# Shaping a nanobody against a phosphopantetheine-binding protein

Our target is a phosphopantetheine-binding protein from Streptomyces: MNAIQDRVTTILTSKFGVKPEELQGDVVLADLRFDSLALLELALTFSEEFDIFVAHDELSIDHTVIDTVSLVEAKGVSA

Our starting nanobody, numbered sequentially along the chain: QVQLVESGGGLVQAGGSLRLSCAASGRTDNIKLMGWFRQAPGKEREFVAVVWVRGDNTDYAHSVKGRFTISRDNAKNTVYLQMNSLKPEDTAVYYCAVIREDDSGRFQHYWGQGTQVTVSS

Co-folded model of the target and the binder:
């Protein structure tokens, strides 16, 4: 439905080993086994995929997947 | 394949300075980011600083901001960490890290062997 959300979901499933069934509801990155290296890789992936800059401290393991979509949208990426 | 060689660690008094170096060799095309992590005894490896190869963007852990400076050589295969105003809590093994994008668009990451930094009070 949301184009940015679809792209974020694809990144998570294709590059980070997240299973589609793990993406239900308000799941947080900690429950998807993210650590500090994985967060940095996610920030890099968002930065490259969306042509933006995401600093390491703009993502947290306590963020939900929806929070990460909102971050990308706040950077001015349009659907 | 990327090989990473760190140097510059050692023993230093609190308030002192050290400069770490990391030289990358091998497949150095498509390196996207170079940086430093550290691991203190009994703790998980934690982010310290990174420089993005695209542009001049740098990023730091809150605990080192203002005291540490990451930089990259114009040759683009060497990253440095200038560590000033060192504190005992900075004591750790410091690891150079590189993220490279392979031909399929996947990120590969590489670690150096680590260099010990010990800050005495």
């Amino acid at each position: 439905m949301n184009a940015i959300q679809d792209r974020v979901t694809t990144i998570l499933t294709s590059k980070f080993g997240v299973k589609p069934e793990e993406l239900q509801g308000d799941v947080v990155l900690a429950d998807l086994r993210f650590d500090s290296l994985a967060l940095l890789e996610l920030a890099l992936t968002f930065s490259e995929e969306f042509d933006i800059f995401v600093a390491h401290d703009e993502l947290s393991i306590d963020h939900t997947v929806i929070d990460t979509v909102s971050l990308v949208e706040a950077k001015g990426v349009s659907a | 394949q990327v090989q990473l060689v760190e140097s510059g660690g050692g023993l230093v008094q609190a308030g002192g300075s050290l400069r770490l170096s990391c030289a990358a060799s091998g497949r150095t095309d498509n390196i996207k980011l170079m940086g430093w992590f550290r691991q203190a005894p009994g703790k998980e490896r934690e982010f310290v600083a990174v420089v993005w190869v695209r542009g001049d963007n740098t990023d730091y852990a809150h605990s080192v901001k203002g005291r540490f400076t990451i930089s990259r050589d114009n040759a683009k295969n060497t990253v440095y960490l200038q560590m000033n105003s060192l504190k005992p809590e900075d004591t750790a093994v410091y690891y150079c890290a590189v993220i490279r994008e392979d031909d399929s668009g996947r990120f590969q990451h590489y670690w150096g062997q680590g260099t010990q930094v010990t800050v005495s009070s």

Every structure and binding effect we discuss is a computed prediction rather than a measurement.

## Step 1: Positions 52, 59 and 107

For tryptophan 52 to methionine, aspartate 59 to histidine and phenylalanine 107 to glutamine together, predicted binding is lower. Met52 gives up the tryptophan's packing against target Leu44 and Phe53, and His59 loses the hydrogen bonds to target His56. Gln107 finds target Lys15 and Glu41, and the pose shifts. We cannot single out a culprit. The starting design remains the parent, our best so far.

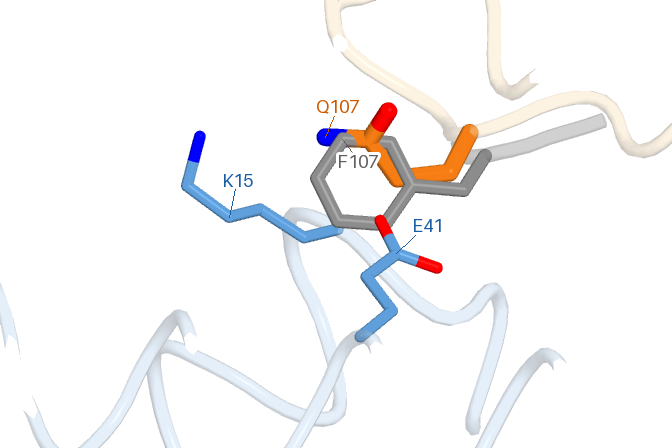
Phenylalanine 107 (gray) to glutamine (orange), with target Lys15 and Glu41 (blue) and the old binder laid onto the new pose. In every panel, a dashed line is a polar contact in that particular model; the text goes by what most predictions agree on, which may be fewer bonds.

## Step 2: Position 54

Take arginine 54 to histidine: in the prediction, probably indistinguishable from the parent. The arginine forms salt bridges with target Glu48 and Asp51 and bonds to the Ser47 backbone, while histidine only grazes Glu48. Those links apparently add little, and the parent stays.

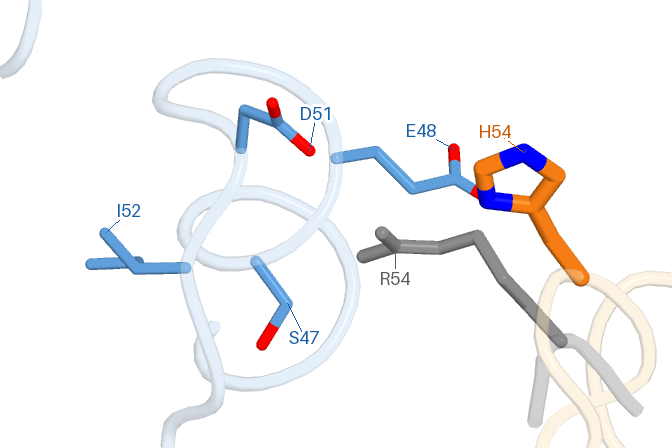
Arginine 54 to histidine, beside target Ser47, Glu48, Asp51 and Ile52.

## Step 3: Position 106

We change arginine 106 to leucine, and the modelled hold is neither tighter nor looser. Either side chain in this CDR3 position merely brushes the target around Ser14, so there seems little to lose. We keep arginine.

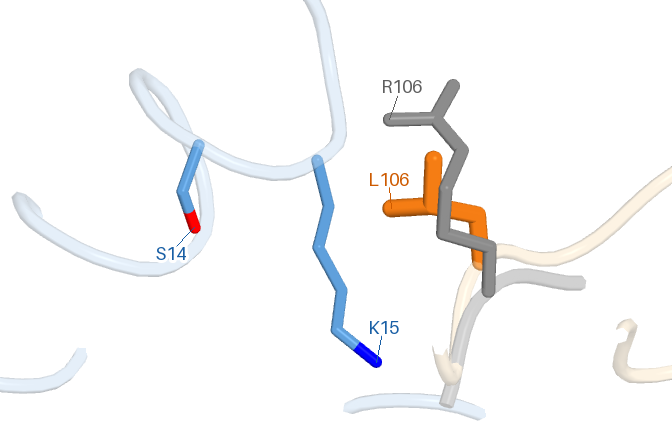
Arginine 106 to leucine, near target Ser14 and Lys15.

## Step 4: Position 107

Against the target, phenylalanine 107 to serine makes for a better predicted binder. The ring rests on target Leu44 and Thr45, whereas serine hydrogen-bonds to Glu41 and the Lys15 backbone. The pose shifts, sacrificing some contacts but bringing binder Val50, Ala97 and Arg106 onto target Leu40, Leu37 and Lys15, respectively. A small polar residue plausibly lets the loop settle closer. This becomes the parent.

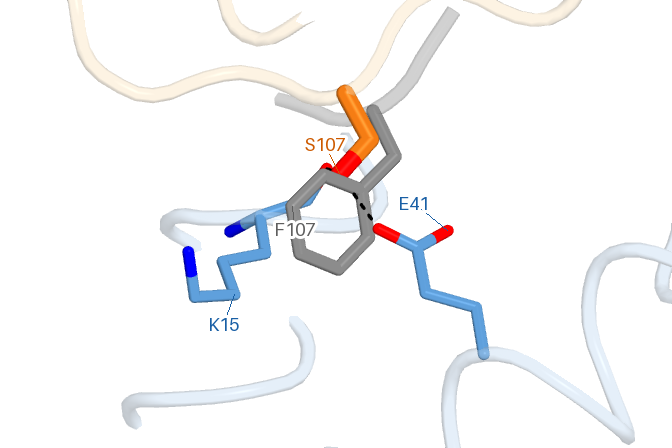
Phenylalanine 107 to serine, with target Lys15 and Glu41 and the old binder laid onto the new pose.

## Step 5: Position 109

For histidine 109 to leucine, computed binding is lower. Histidine lies against target Leu37 and Ala38 while hydrogen-bonding to Glu41. Leucine keeps only Leu37, and the pose moves. This spot seems to need a polar group as well as bulk, so histidine stays.

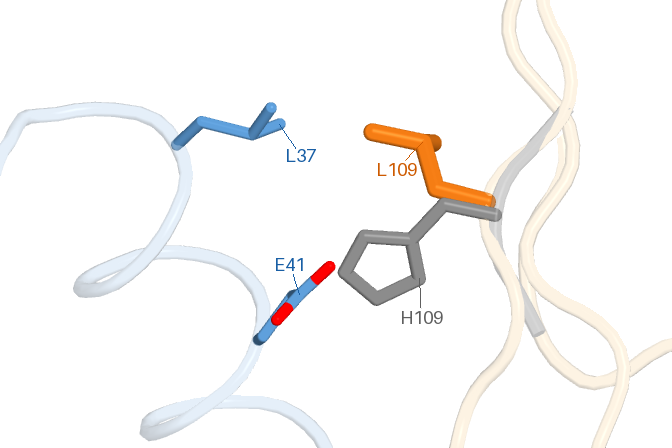
Histidine 109 to leucine, with target Leu37 and Glu41 and the old binder laid onto the new pose.

## Step 6: Position 106

Now arginine 106 to asparagine: probably level with the parent in predicted binding. In this parent, arginine bonds to the target's Ser14 backbone and lies along Lys15 through Gly17. Asparagine makes no lasting contact. A new salt bridge from binder Lys32 to target Glu48 may compensate. We leave the swap behind.

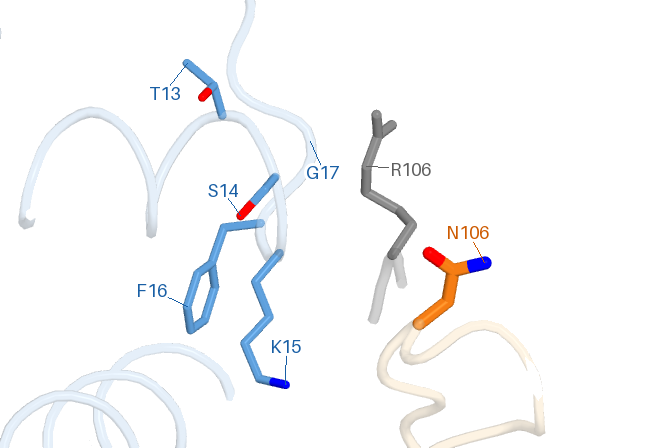
Arginine 106 to asparagine, alongside target Thr13 through Gly17.

## Step 7: Position 107

The swap is serine 107 to threonine, and the expected hold is looser. Threonine still bonds to target Glu41 but loses the Lys15 backbone, and binder Arg106 lifts off target Lys15 and Gly17. Perhaps a methyl branch so near the backbone crowds the loop. Serine stays.

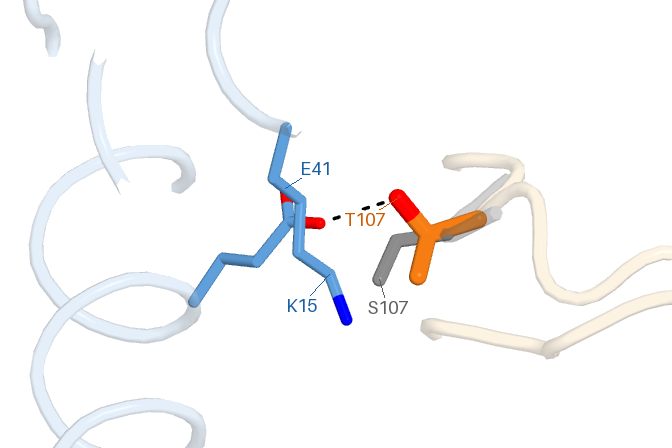
Serine 107 to threonine, with target Lys15 and Glu41 and the old binder laid onto the new pose.

## Step 8: Position 33

Leucine 33 to valine makes for an essentially unchanged binder in the prediction. This CDR1 residue trades target Leu40 for Leu44, one greasy neighbour for another, which looks like an even exchange. We keep leucine.

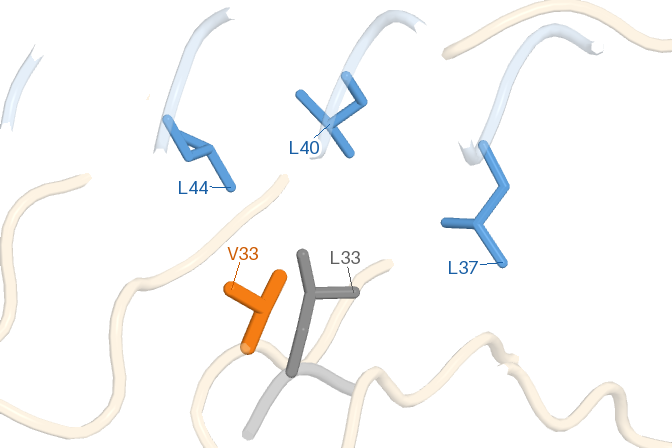
Leucine 33 to valine, among target Leu37, Leu40 and Leu44.

## Step 9: Position 107

For serine 107 to asparagine, predicted binding is steady. Like threonine, asparagine keeps the bond to target Glu41 and loses the Lys15 backbone. Here, though, the backbone of binder Gly105 picks up target Lys15, and binder Lys32 pairs with target Glu48, possibly covering the loss. The parent stands.

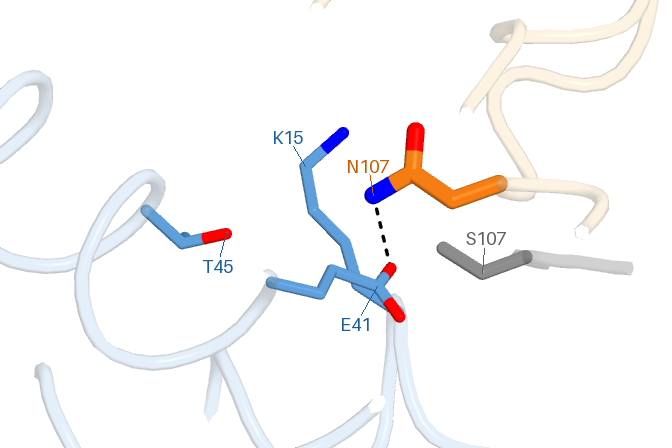
Serine 107 to asparagine, near target Lys15, Glu41 and Thr45.

## Step 10: Position 107

Consider serine 107 to glutamine: as modelled, probably looser than the parent. Glutamine leans on target Glu41 but hydrogen-bonds to neither it nor Lys15, and binder Ala97 and Arg106 lose packing. One carbon longer than asparagine, it may simply overshoot. We keep serine.

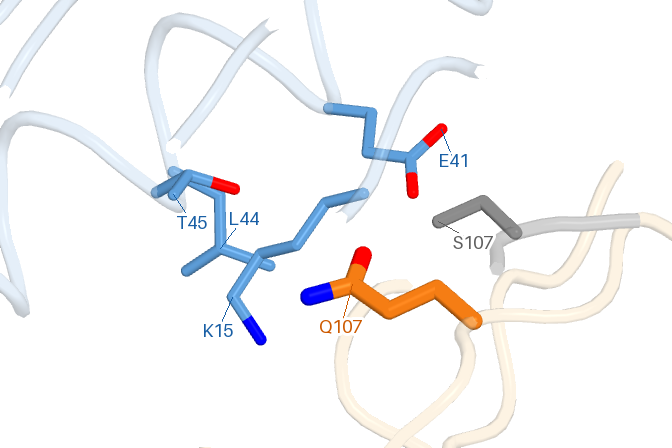
Serine 107 to glutamine, with target Lys15, Glu41, Leu44 and Thr45.

## Step 11: Positions 97, 99 and 106

We change alanine 97 to valine, isoleucine 99 to glutamate and arginine 106 to glycine, and the predicted hold is far looser. In the parent, Ala97 and Ile99 both touch target Leu37, and Ile99 also meets target Glu41. The variant cannot be placed reliably, so we have no new contacts to read. Valine might crowd, glutamate might repel Glu41, and glycine might slacken the loop. None goes forward.

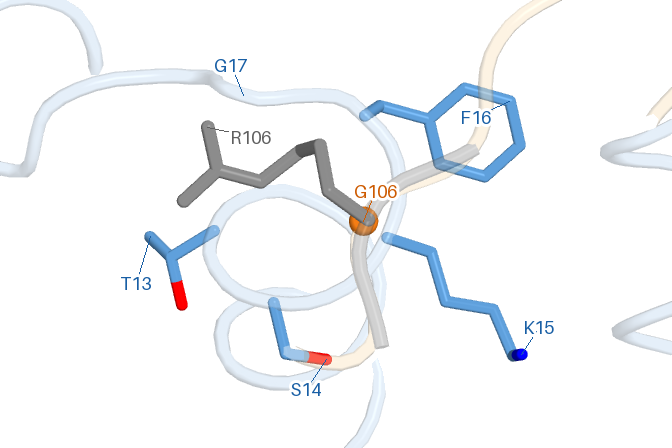
Arginine 106 to glycine, with target Thr13 through Gly17 and the variant laid onto the parent's pose.

## Step 12: Positions 32, 55 and 106

Together, lysine 32 to arginine, glycine 55 to arginine and arginine 106 to isoleucine make for a better predicted binder. Neither Lys32 nor Gly55 has a stable partner in the parent. Now Arg32 forms salt bridges with target Glu41 and Glu48 and reaches Leu44 and Thr45. Binder Arg55 meets target Ser47 and Glu48 and pairs with Asp51, while binder Ile106 only skims the surface. Matching this acidic stretch with positive charge is a plausible explanation, though no swap is isolated. All three enter the parent.

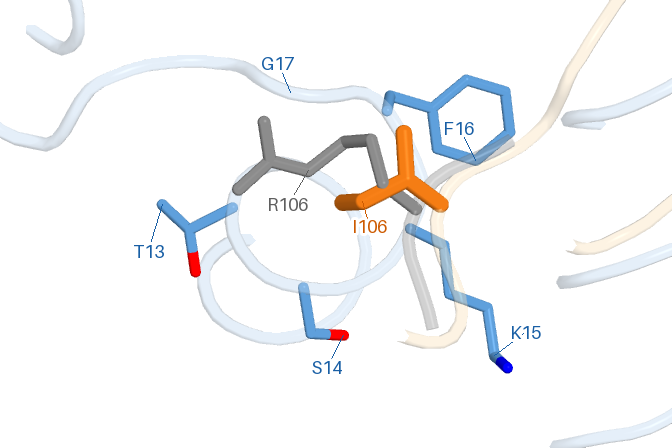
Arginine 106 to isoleucine, alongside target Thr13 through Gly17.

## Step 13: Position 59

For aspartate 59 to glycine, computed binding is far lower. Aspartate sits against target His56, hydrogen-bonding to its side chain and backbone, and glycine hardly reaches it. Removing the side chain probably costs CDR2 an anchor and may make it floppier. We discard the swap.

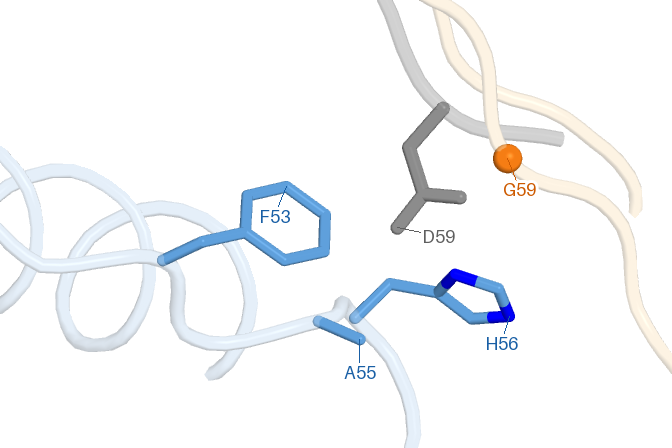
Aspartate 59 to glycine, near target Phe53, Ala55 and His56.

## Step 14: Position 107

Next, serine 107 to aspartate: probably indistinguishable from the parent in predicted binding. The hydrogen bond to target Glu41 gives way to neighbouring negative charges, and binder Arg32 loses its salt bridge there. These contacts do not explain the tolerance, although binder Arg54 gains a bridge to target Glu48. Serine stays.

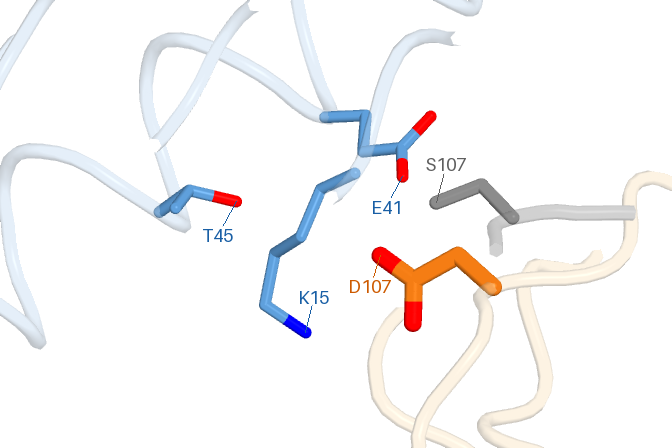
Serine 107 to aspartate, beside target Lys15, Glu41 and Thr45.

## Step 15: Position 99

The swap is isoleucine 99 to asparagine, and the modelled hold loosens. Asparagine gains a hydrogen bond to target Glu41 but abandons Leu37. Covering that leucine seems worth more than the added bond, so we retain isoleucine.

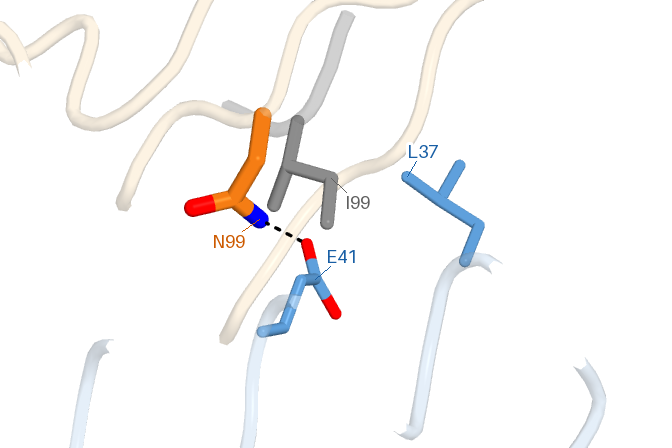
Isoleucine 99 to asparagine, with target Leu37 and Glu41.

## Step 16: Position 59

Against the target, aspartate 59 to arginine makes for a far better predicted binder. Leaving target His56, the longer side chain stretches across Leu44 and Phe53 and hydrogen-bonds to Ser47 and the Val54 backbone. Elsewhere, binder Leu33 and Arg55 take over target Leu44 and Glu48, respectively, from binder Arg32. Arginine's hydrocarbon stem and polar tip seem to suit this mixed surface. Recall that glycine also gives up the His56 bonds, but offers nothing in return. This becomes the parent.

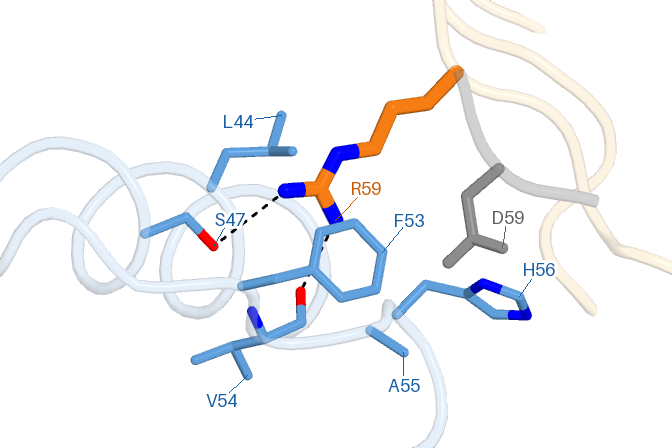
Aspartate 59 to arginine, with target Leu44, Ser47 and Phe53 through His56.

## Step 17: Position 107

For serine 107 to arginine, expected binding is lower. Arginine gains a salt bridge to target Glu41 and a hydrogen bond to Thr45, but brings positive charge beside Lys15, and binder His109 loses its bond to target Glu41. Those costs may outweigh the gains. We keep serine.

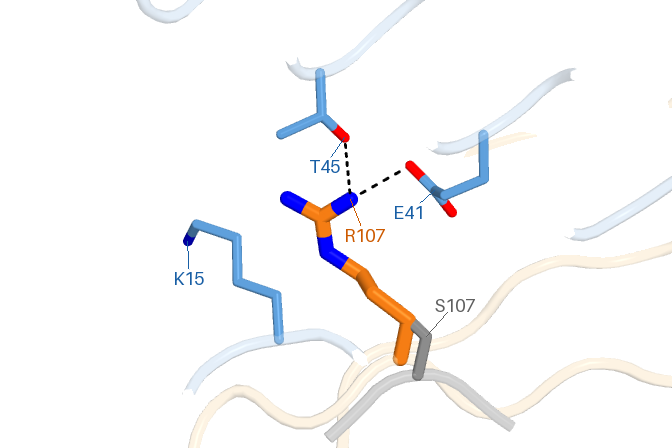
Serine 107 to arginine, near target Lys15, Glu41 and Thr45.

## What this target wants

Our best predicted design comes from step 16 and carries Arg32, Arg55, Arg59, Ile106 and Ser107: QVQLVESGGGLVQAGGSLRLSCAASGRTDNIRLMGWFRQAPGKEREFVAVVWVRRDNTRYAHSVKGRFTISRDNAKNTVYLQMNSLKPEDTAVYYCAVIREDDSGISQHYWGQGTQVTVSS

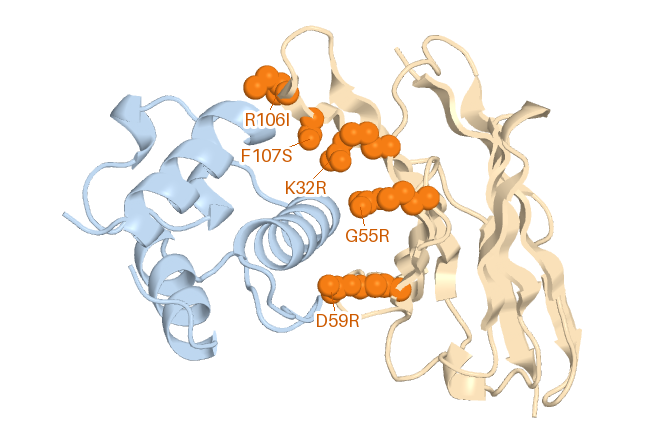
The final complex, with the target pale blue, the binder pale orange and side chains that differ from the start as orange spheres.

The predictions favor hydrophobic cover for the target's helical leucines. Binder Phe37, Ala97, Ile99 and Trp111 surround target Leu37; binder Phe47 and Val50 cover target Leu40; and binder Leu33 and Trp52 meet target Leu44.

Around that core, they favor arginine at binder position 59, the clearest gain from a single swap, and histidine at 109, both of which combine packing with hydrogen bonding. Arginines at 32 and 55 face target Glu41 and Glu48, though their support comes only as a group with binder Ile106. Position 107 suits a short polar residue, with serine, asparagine and aspartate faring alike. Positions 33, 54 and 106 tolerate the single swaps we have seen.

Finally, the predictions argue against glycine at 59, a polar residue at 99, leucine at 109, and long, bulky or beta-branched side chains at 107. An extra hydrogen bond or salt bridge appears to help only if it is worth more than the contacts it displaces.